A surface made largely of loops, with acidic side chains scattered among small nonpolar patches and exposed backbone, poses a chemical problem: a binder has to cover the nonpolar parts without leaving buried polar groups short of partners. Here that surface belonged to a CBS domain-containing protein from Pseudonocardia, and the binder was a nanobody (VHH). All structures and effects described are model predictions, untested by experiment.

Target sequence: MATTTERPAPDDPVRRILRAPVASIPAERSAREVAEELVADEVGAVLVDGSHGPVGIVSERDVVTALATGSDLDRLQAADLMSTELVWADPDDGIGDVARRMREANVRHMPVRGTSGAVAGIVSVRDVLDVLAAPAD

Starting nanobody: EVQLVESGGGLVQPGRSLTLSCAASGFTYPIDLMGWYRQAPGKQRELVAAIVNDGTIYADSVKGRFTISRDNAKNSIYLQMNSLRPEDTALYYCAARDRGNSIKNYWGQGTQVTVSS

Folding the sequences together gives this model.
Amino acid sequence: MATTTERPAPDDPVRRILRAPVASIPAERSAREVAEELVADEVGAVLVDGSHGPVGIVSERDVVTALATGSDLDRLQAADLMSTELVWADPDDGIGDVARRMREANVRHMPVRGTSGAVAGIVSVRDVLDVLAAPAD
Amino acid sequence: EVQLVESGGGLVQPGRSLTLSCAASGFTYPIDLMGWYRQAPGKQRELVAAIVNDGTIYADSVKGRFTISRDNAKNSIYLQMNSLRPEDTALYYCAARDRGNSIKNYWGQGTQVTVSS
């Protein structure tokens, strides 16, 4: 039987590979401030704050897209960049199932539900790939 | 045809209140964001408040003074603006973003709010 010191397997729950605490930013902050938070946060995405939890997510790709389309990062706001369609995982979801859902929804990051409406963390496609690409026992 | 129709703007004295309304029609897909932006002369349009799915957001400059609300029966949102200040003077736009084929906002024509003696 695997111990808690063994490398996670694809059937293990996603809570084993989530990253916490979750970076977040107020919706009115500039895209430049979002970029600064992304640099500080190695996950590659930040959540956008609402009154009762996150209302959106901004990824590195979103900032790059804004730059490529000529947006002024000092004036564009997090609310303008964010995707409002959050794709959530539950902590007990299997890592392999999370990978499938990331592929199907075309997302690289999924927030993970915590207790009492909190956010437990965030999981990235890189974290999932580290598990899936590991040698099998 | 998607339409967003604002109303409720006007001229008021500092410290007074206004309520803005926005009625949405013609959307085929569920609306994920519906809210208010404002643009003062010579400035960029900026977020004021929005309802995003089941959540809300407010710009720091209006927290505690403005309240956004929704009437699902009328497919409408409202912005209660209390303790108005001269710097709240702007053209206020209703914005909506649906789940369909666009991340871009739909915009109303705007309603003018002027806070002046």
């Amino acid at each position: 039987m695997a111990t808690t010191t063994e490398r996670p397997a694809p059937d293990d729950p996603v809570r084993r590979i989530l990253r916490a605490p979750v970076a977040s930013i107020p919706a009115e902050r500039s895209a430049r401030e979002v970029a600064e938070e992304l640099v500080a946060d190695e996950v590659g995405a930040v959540l956008v704050d609402g009154s009762h939890g996150p209302v959106g997510i901004v990824s590195e790709r979103d900032v790059v897209t804004a730059l490529a389309t000529g947006s002024d990062l000092d004036r564009l706001q997090a609310a303008d960049l964010m995707s409002t369609e959050l794709v959530w995982a539950d902590p007990d979801d299997g890592i392999g199932d999370v990978a499938r859902r990331m592929r199907e929804a075309n997302v690289r990051h999924m927030p993970v539900r915590g207790t009492s409406g909190a956010v437990a963390g965030i999981v990235s496609v890189r974290d999932v790939l580290d598990v899936l690409a590991a040698p099998a026992d | 045809e998607v339409q967003l129709v604002e109303s409720g703007g006007g001229l008021v004295q500092p410290g007074r209140s206004l309520t803005l309304s926005c009625a949405a029609s013609g959307f085929t897909y569920p609306i994920d964001l519906m809210g208010w932006y404002r643009q003062a002369p010579g400035k960029q349009r900026e977020l004021v408040a929005a309802i995003v799915n089941d959540g809300t957001i407010y710009a720091d400059s209006v927290k505690g003074r403005f309240t956004i609300s929704r009437d699902n029966a009328k497919n409408s949102i409202y912005l209660q603006m209390n303790s108005l200040r001269p710097e709240d003077t702007a053209l206020y736009y209703c914005a909506a973003r649906d789940r369909g084929n666009s991340i871009k906002n739909y915009w109303g024509q705007g309603t003018q709010v002027t806070v002046s003696s």

Numbering runs sequentially along each chain, not by an antibody scheme. Target residues are marked as such, and all others are the nanobody's. Each mutant was made from the best design so far and compared with it.

Gly55→Ile + Thr56→Ile, in CDR2, made predicted binding far weaker. Gly55 had grazed target Val55, while Thr56 had hydrogen-bonded to target Ser51, both backbone to backbone and through its side chain. The mutant could not be placed reliably, so crowding at 55 and loss of the hydroxyl at 56 remained only possible causes.

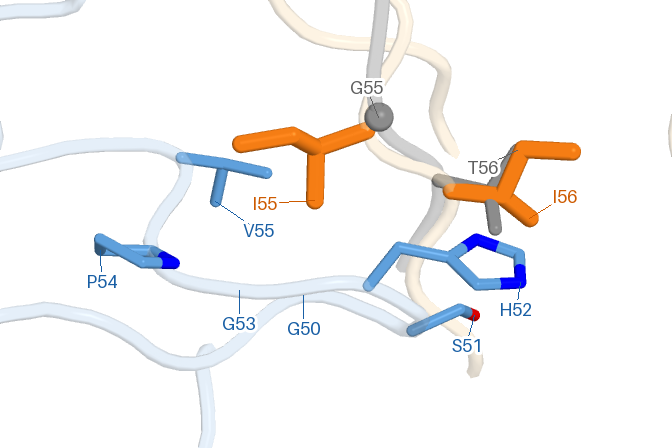
Gly55→Ile + Thr56→Ile laid onto the earlier pose near target Ser51 and Val55, with old side chains gray, new ones orange and target residues blue. Here and below, any dashes link polar atoms that lie close in one sampled model; only those that persist from model to model count as bonds in the text.

With Ile57→Ala, predicted affinity fell sharply. This CDR2 isoleucine had rested against target Ala27 and Val55. Cutting it to a methyl group may have removed nonpolar contact that this particular version of the loop relied on, and no dependable binding mode emerged.

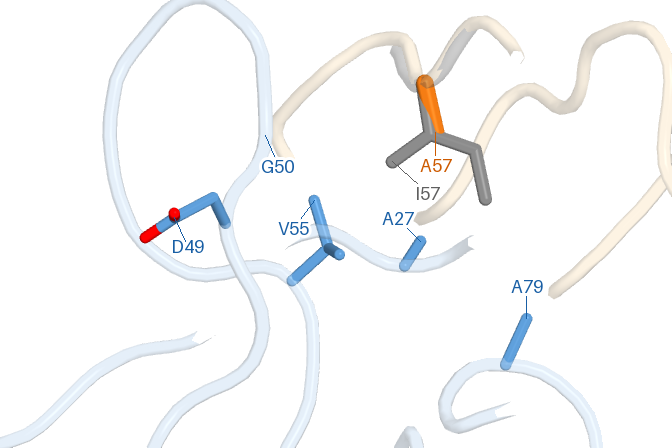
Ile57→Ala overlaid on the earlier pose, with target Ala27, Val55 and Ala79.

The CDR1 mutant Asp32→Ile was much less likely to bind, by the model. Asp32 had formed a hydrogen bond with target Thr84, which a hydrocarbon side chain cannot do. That loss may have mattered in the starting design, though the new complex was too uncertain to inspect.

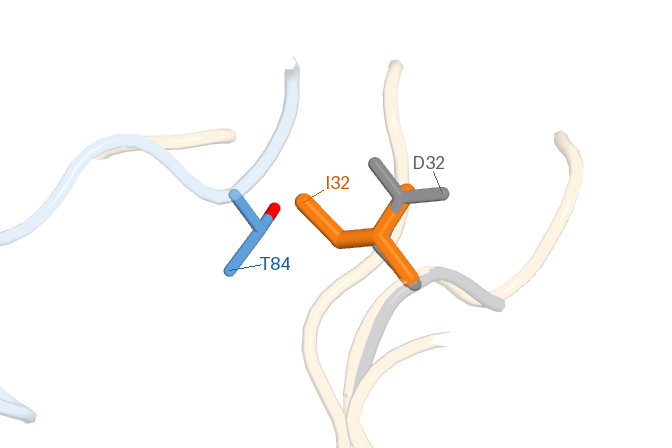
Asp32→Ile superimposed on the earlier pose beside target Thr84.

Gly100→Ala, in CDR3, greatly weakened predicted binding. Gly100 had made no consistent contact with the target, and the mutant's placement was unresolved. The contacts did not explain this result.

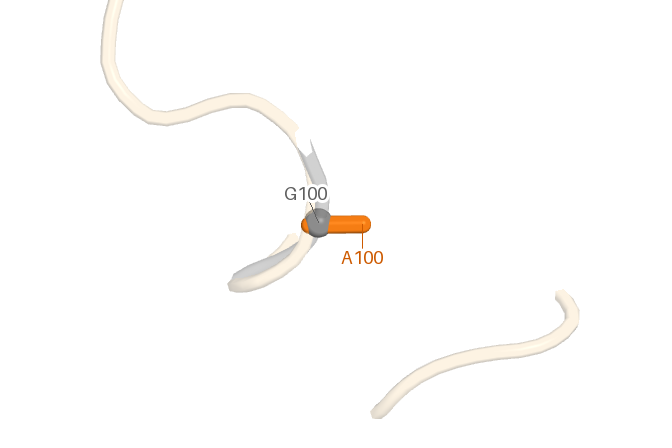
Gly100→Ala on the earlier pose, with no target residue near enough to draw.

After Ile57→Trp, predicted affinity dropped steeply and the model settled on no clear arrangement. Tryptophan is largely nonpolar too, but its broad, rigid ring may not have fitted where isoleucine had met target Ala27 and Val55.

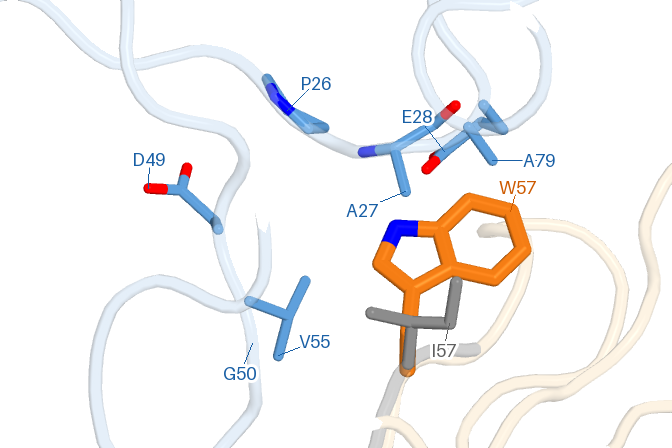
Ile57→Trp laid onto the earlier pose among target Ala27, Glu28 and Val55.

Ile57→Gln left the nanobody far less likely to bind in the model, with no trustworthy complex. A polar amide was presumably a poor substitute for hydrocarbon against target Ala27 and Val55. In the starting design, then, smaller, larger and more polar replacements had all fared badly.

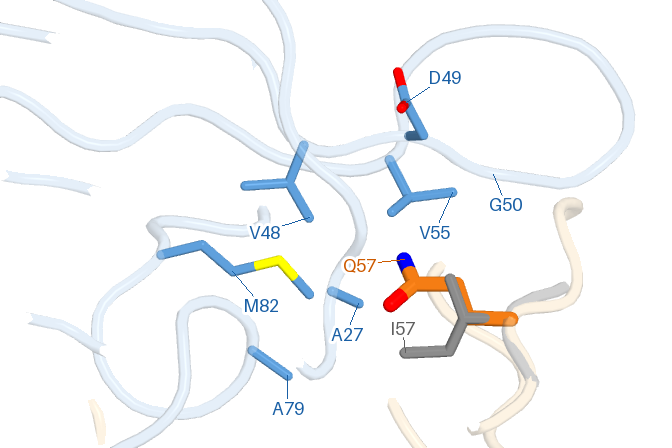
Ile57→Gln overlaid on the earlier pose near target Ala27, Val55 and Met82.

For Asp32→His + Thr56→Leu + Ile57→Leu, predicted binding was weaker. His32 kept a hydrogen bond to target Thr84 and also leaned against it, and Leu57 still covered target Ala27 and Val55. Leu56 held target Ser51 through its backbone alone. The missing threonine hydroxyl was a plausible cost, but the three effects could not be separated.

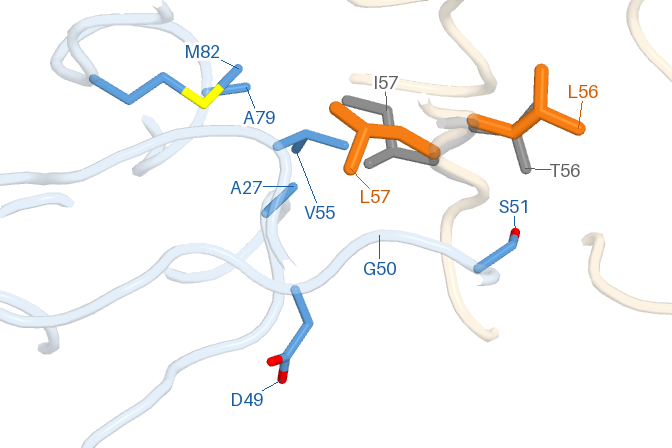
Thr56→Leu + Ile57→Leu with target Ala27, Ser51 and Val55.

Val52→Asn brought a large fall in predicted affinity. This CDR2 valine had nestled among target Val55, Met82 and Thr84. The mutant's geometry was uncertain, but asparagine lacks valine's compact β-branched shape, and its amide may have found no partners there.

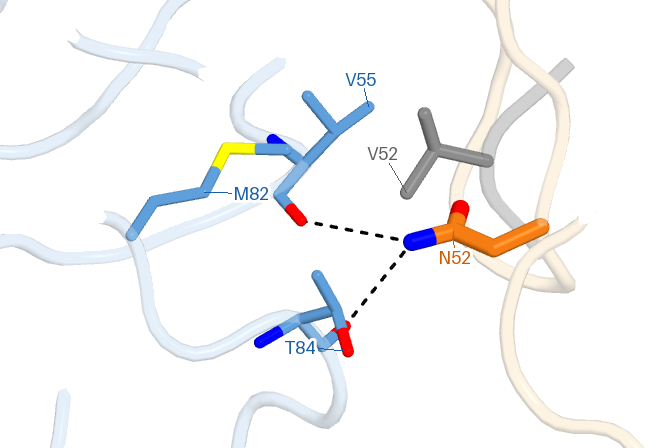
Val52→Asn with target Val55, Met82 and Thr84.

Gly55→Lys + Ala59→His + Arg99→His was far less likely to bind, by the model. Gly55 and Ala59 in CDR2 had only skimmed target Val55 and Glu28, respectively, and Arg99 in CDR3 had just reached target Glu85. With no reliable complex to examine, added bulk in CDR2 and the loss of a positive charge near a carboxylate were both possible causes.

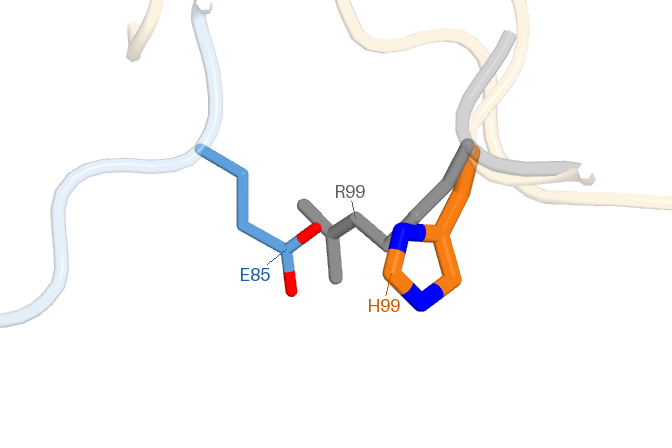
Arg99→His laid onto the earlier pose beside target Glu85.

With Val52→Thr + Asp54→Gly, predicted binding was stronger, and this became the best design so far. Thr52, similar in shape to valine, retained only the contact with target Thr84. Asp54 had lacked a steady partner, whereas Gly54 brushed target Pro54 and Val55. Asp32 and Asn53 lost their hydrogen bonds to target Thr84, so these contacts did not account for the gain. Removing a carboxylate near an acidic surface, or letting CDR2 turn more freely, might have helped.

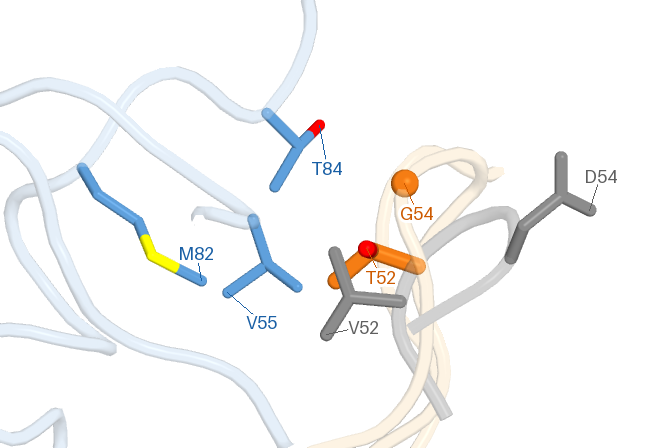
Val52→Thr + Asp54→Gly with target Val55, Met82 and Thr84.

Arg99→Tyr + Ile103→Leu, both in CDR3, lowered predicted affinity. By now Arg99 had a salt bridge with target Glu85; tyrosine still lay against that residue but could not pair with its charge. Leu103 kept isoleucine's contact with target Thr65 and added target Leu81. Elsewhere, Asp32 regained its hydrogen bond to target Thr84, while Asp60 lost a backbone hydrogen bond to target Glu28 and Arg97 stopped packing against target Asp80. The broken salt bridge was a likely cost, though it was not isolated.

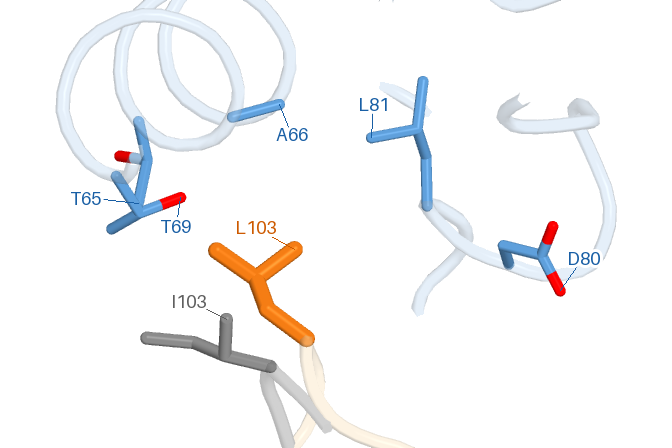
Ile103→Leu near target Thr65 and Leu81.

Asp32→Ile, repeated in the design carrying Thr52 and Gly54, gave weaker predicted binding. Asp32 had sat close to the like charge of target Glu85, and isoleucine replaced that apparent repulsion with packing. Arg99, however, no longer rested against the same glutamate, which may have outweighed the benefit.

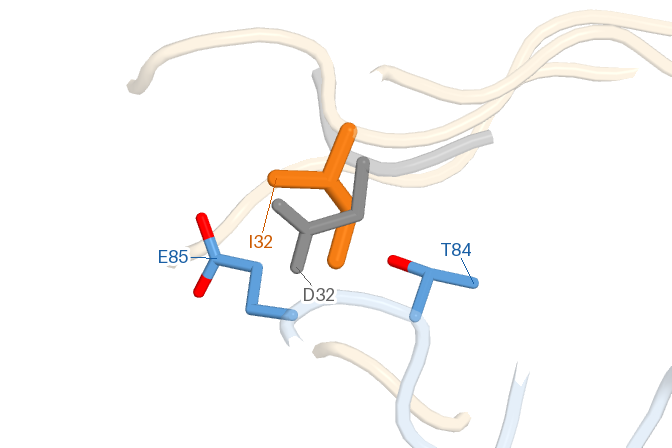
Asp32→Ile beside target Thr84 and Glu85.

For Ile57→Thr + Arg97→Met + Arg99→Pro, predicted affinity fell a long way, and the model could not position the nanobody with confidence. Ile57 had covered target Ala27 and Val55. Arg97, in CDR3, had hydrogen-bonded to the backbone of target Ala79 and Met82 while lying against target Asp80, and Arg99 had paired with target Glu85. Removing both arginines probably stripped CDR3 of its polar anchors, though the threonine or a proline-induced kink could also have contributed.

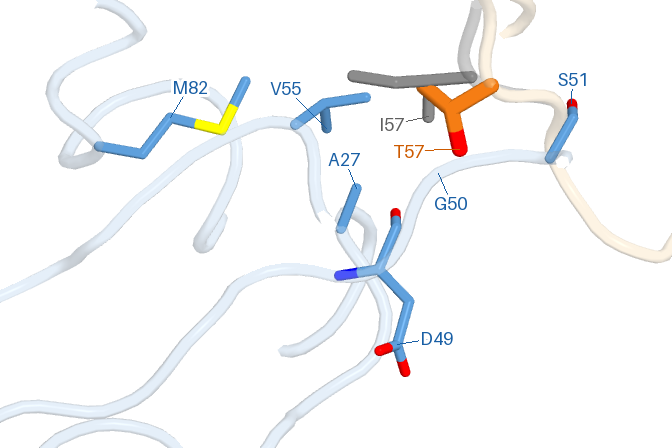
Ile57→Thr overlaid on the earlier pose near target Ala27, Val55 and Met82.

Ile57→Ala, now made alongside Thr52 and Gly54, raised predicted affinity and was carried forward. Where isoleucine had pressed against target Ala27 and Val55, alanine touched them only lightly, along with target Asp49 and Gly50. New packing appeared elsewhere: Leu33 met target Thr84, and framework Leu47 met target Glu28 and Ala79, although Arg99 lost its packing against target Glu85. The same substitution had been very damaging at the start. Perhaps the altered CDR2 let a smaller side chain bring the rest of the nanobody closer.

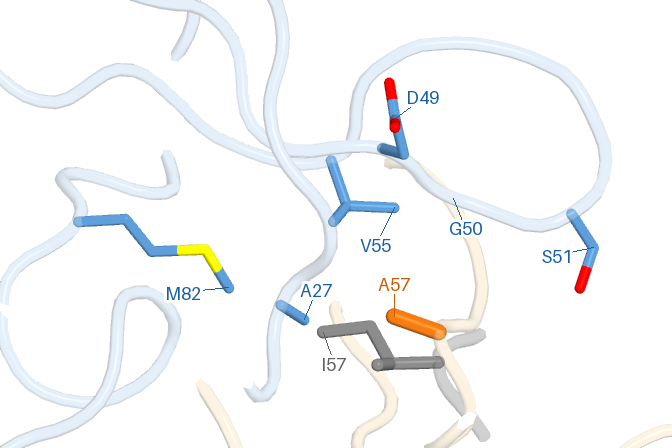
Ile57→Ala among target Ala27, Asp49, Gly50 and Val55.

Gly55→Ala + Thr56→His made predicted binding much weaker. Ala55 packed against target Val55, which glycine had only grazed, and Leu33 gained a contact with target Met82. His56 kept backbone hydrogen bonding to target Ser51 and lay against it, but lacked threonine's side-chain hydrogen bond. The extra packing was evidently not enough; strain from replacing glycine or the missing hydroxyl may have cost more.

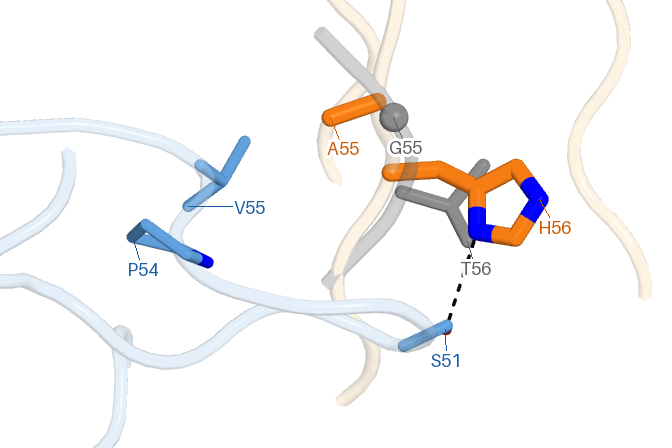
Gly55→Ala + Thr56→His with target Ser51, Pro54 and Val55.

The mutant Asp32→Ile + Gly100→Ala + Ile103→Lys was more likely to bind, by the model, and all three substitutions were kept. Ile103 had rested on target Thr65. Lys103 instead formed a salt bridge with target Asp62, hydrogen-bonded to the backbone of target Leu81 and lay along target Leu81 and Met82, a setting suited to a hydrocarbon stem with a charged tip. Asp32 had scarcely reached target Thr84, whereas Ile32 bonded to it through its own backbone and packed against target Glu85. Ala100, like glycine, had no steady partner.

Salt bridges also appeared from Asp60 to target Arg29 and from Arg97 to target Asp80. Arg97 gave up hydrogen bonds to the backbone of target Asp80 and Met82, and Tyr37 lost its packing against target Asp80. Lysine was a chemically plausible contributor, and the other two substitutions had each hurt earlier designs, but no mutant isolated the source of the gain.

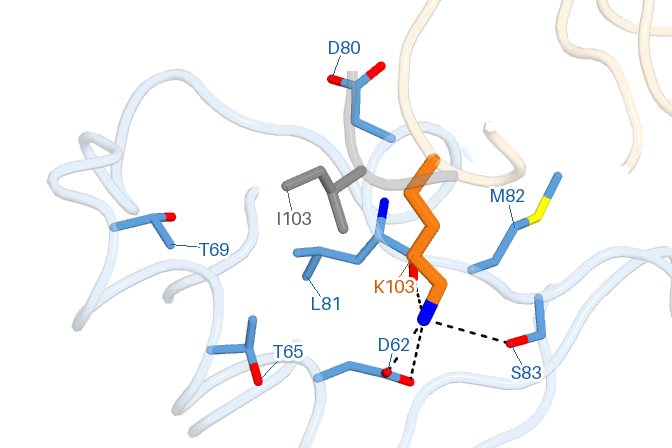
Ile103→Lys near target Asp62, Thr65, Leu81 and Met82.

After Tyr58→Ile + Arg99→Tyr, predicted affinity fell steeply and no clear binding mode remained. Tyr58, in CDR2, had made only glancing contact with target Glu28 and Ser51, while Arg99 had both packed against target Glu85 and paired with its charge. Losing that pairing fitted the earlier results at 99, though Tyr58 might also have supported its own loop.

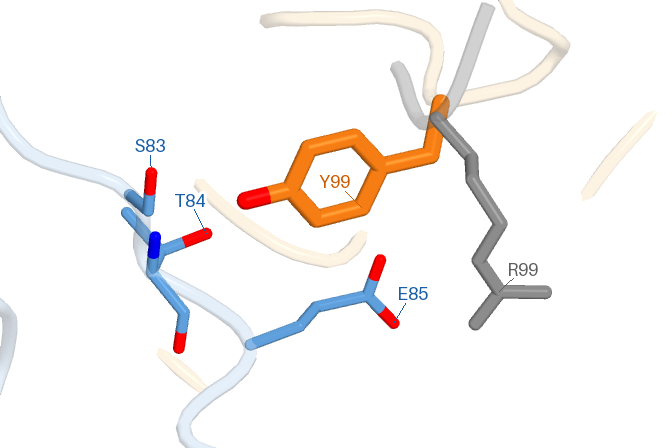
Arg99→Tyr superimposed on the earlier pose with target Ser83, Thr84 and Glu85.

Gly55→Phe left predicted binding far weaker, with an uncertain complex. Glycine had lain just within reach of target Val55. An aromatic ring may have had no room there, or the loop may have needed backbone angles that glycine adopts most easily. Every other mutant that replaced Gly55 had also fared very badly, and this one isolated the position.

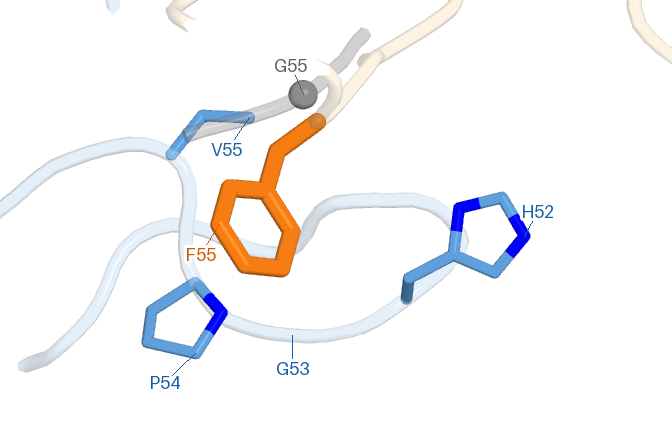
Gly55→Phe near target His52, Gly53, Pro54 and Val55.

The best design overall carried Asp32→Ile + Val52→Thr + Asp54→Gly + Ile57→Ala + Gly100→Ala + Ile103→Lys. Its predicted binding was far stronger than that of the starting nanobody, and the model was confident in its interface.

Final nanobody: EVQLVESGGGLVQPGRSLTLSCAASGFTYPIILMGWYRQAPGKQRELVAAITNGGTAYADSVKGRFTISRDNAKNSIYLQMNSLRPEDTALYYCAARDRANSKKNYWGQGTQVTVSS

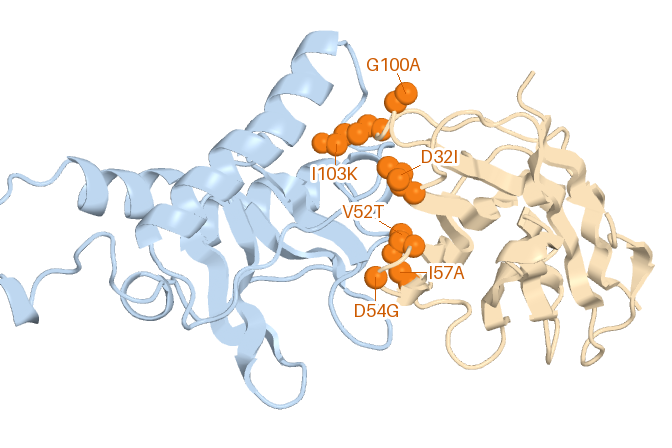
The whole final complex, with the target pale blue, the nanobody pale orange and the side chains that differ from the start as orange spheres.

The predictions favored a CDR3 with long, positively charged side chains facing the target's carboxylates: Arg97 at target Asp80, Arg99 at target Glu85 and Lys103 at target Asp62. In CDR2 they favored compact residues, with threonine at 52 against target Thr84, glycine at 54 and 55, and threonine at 56 hydrogen-bonded to target Ser51. Nonpolar Ile32 and Leu33 covered target Glu85 and Thr84. The framework also carried part of the interface, though it was never varied: Tyr37 bonded to target Asp80, Gln44 to target Arg75 and Asp60 to target Arg29, while Leu47 lay over target Ala27, Glu28 and Ala79.

The model disfavored mutants that added a side chain at 55, removed the hydroxyl at 56, placed asparagine at 52 or a bulky or polar group at 57, or replaced the CDR3 arginines, although several of these changes were seen only in combination. Alanine at 57 was favored only after CDR2 had changed, and Ile32 and Ala100 only together with Lys103, so a substitution's predicted value depended on the design that received it.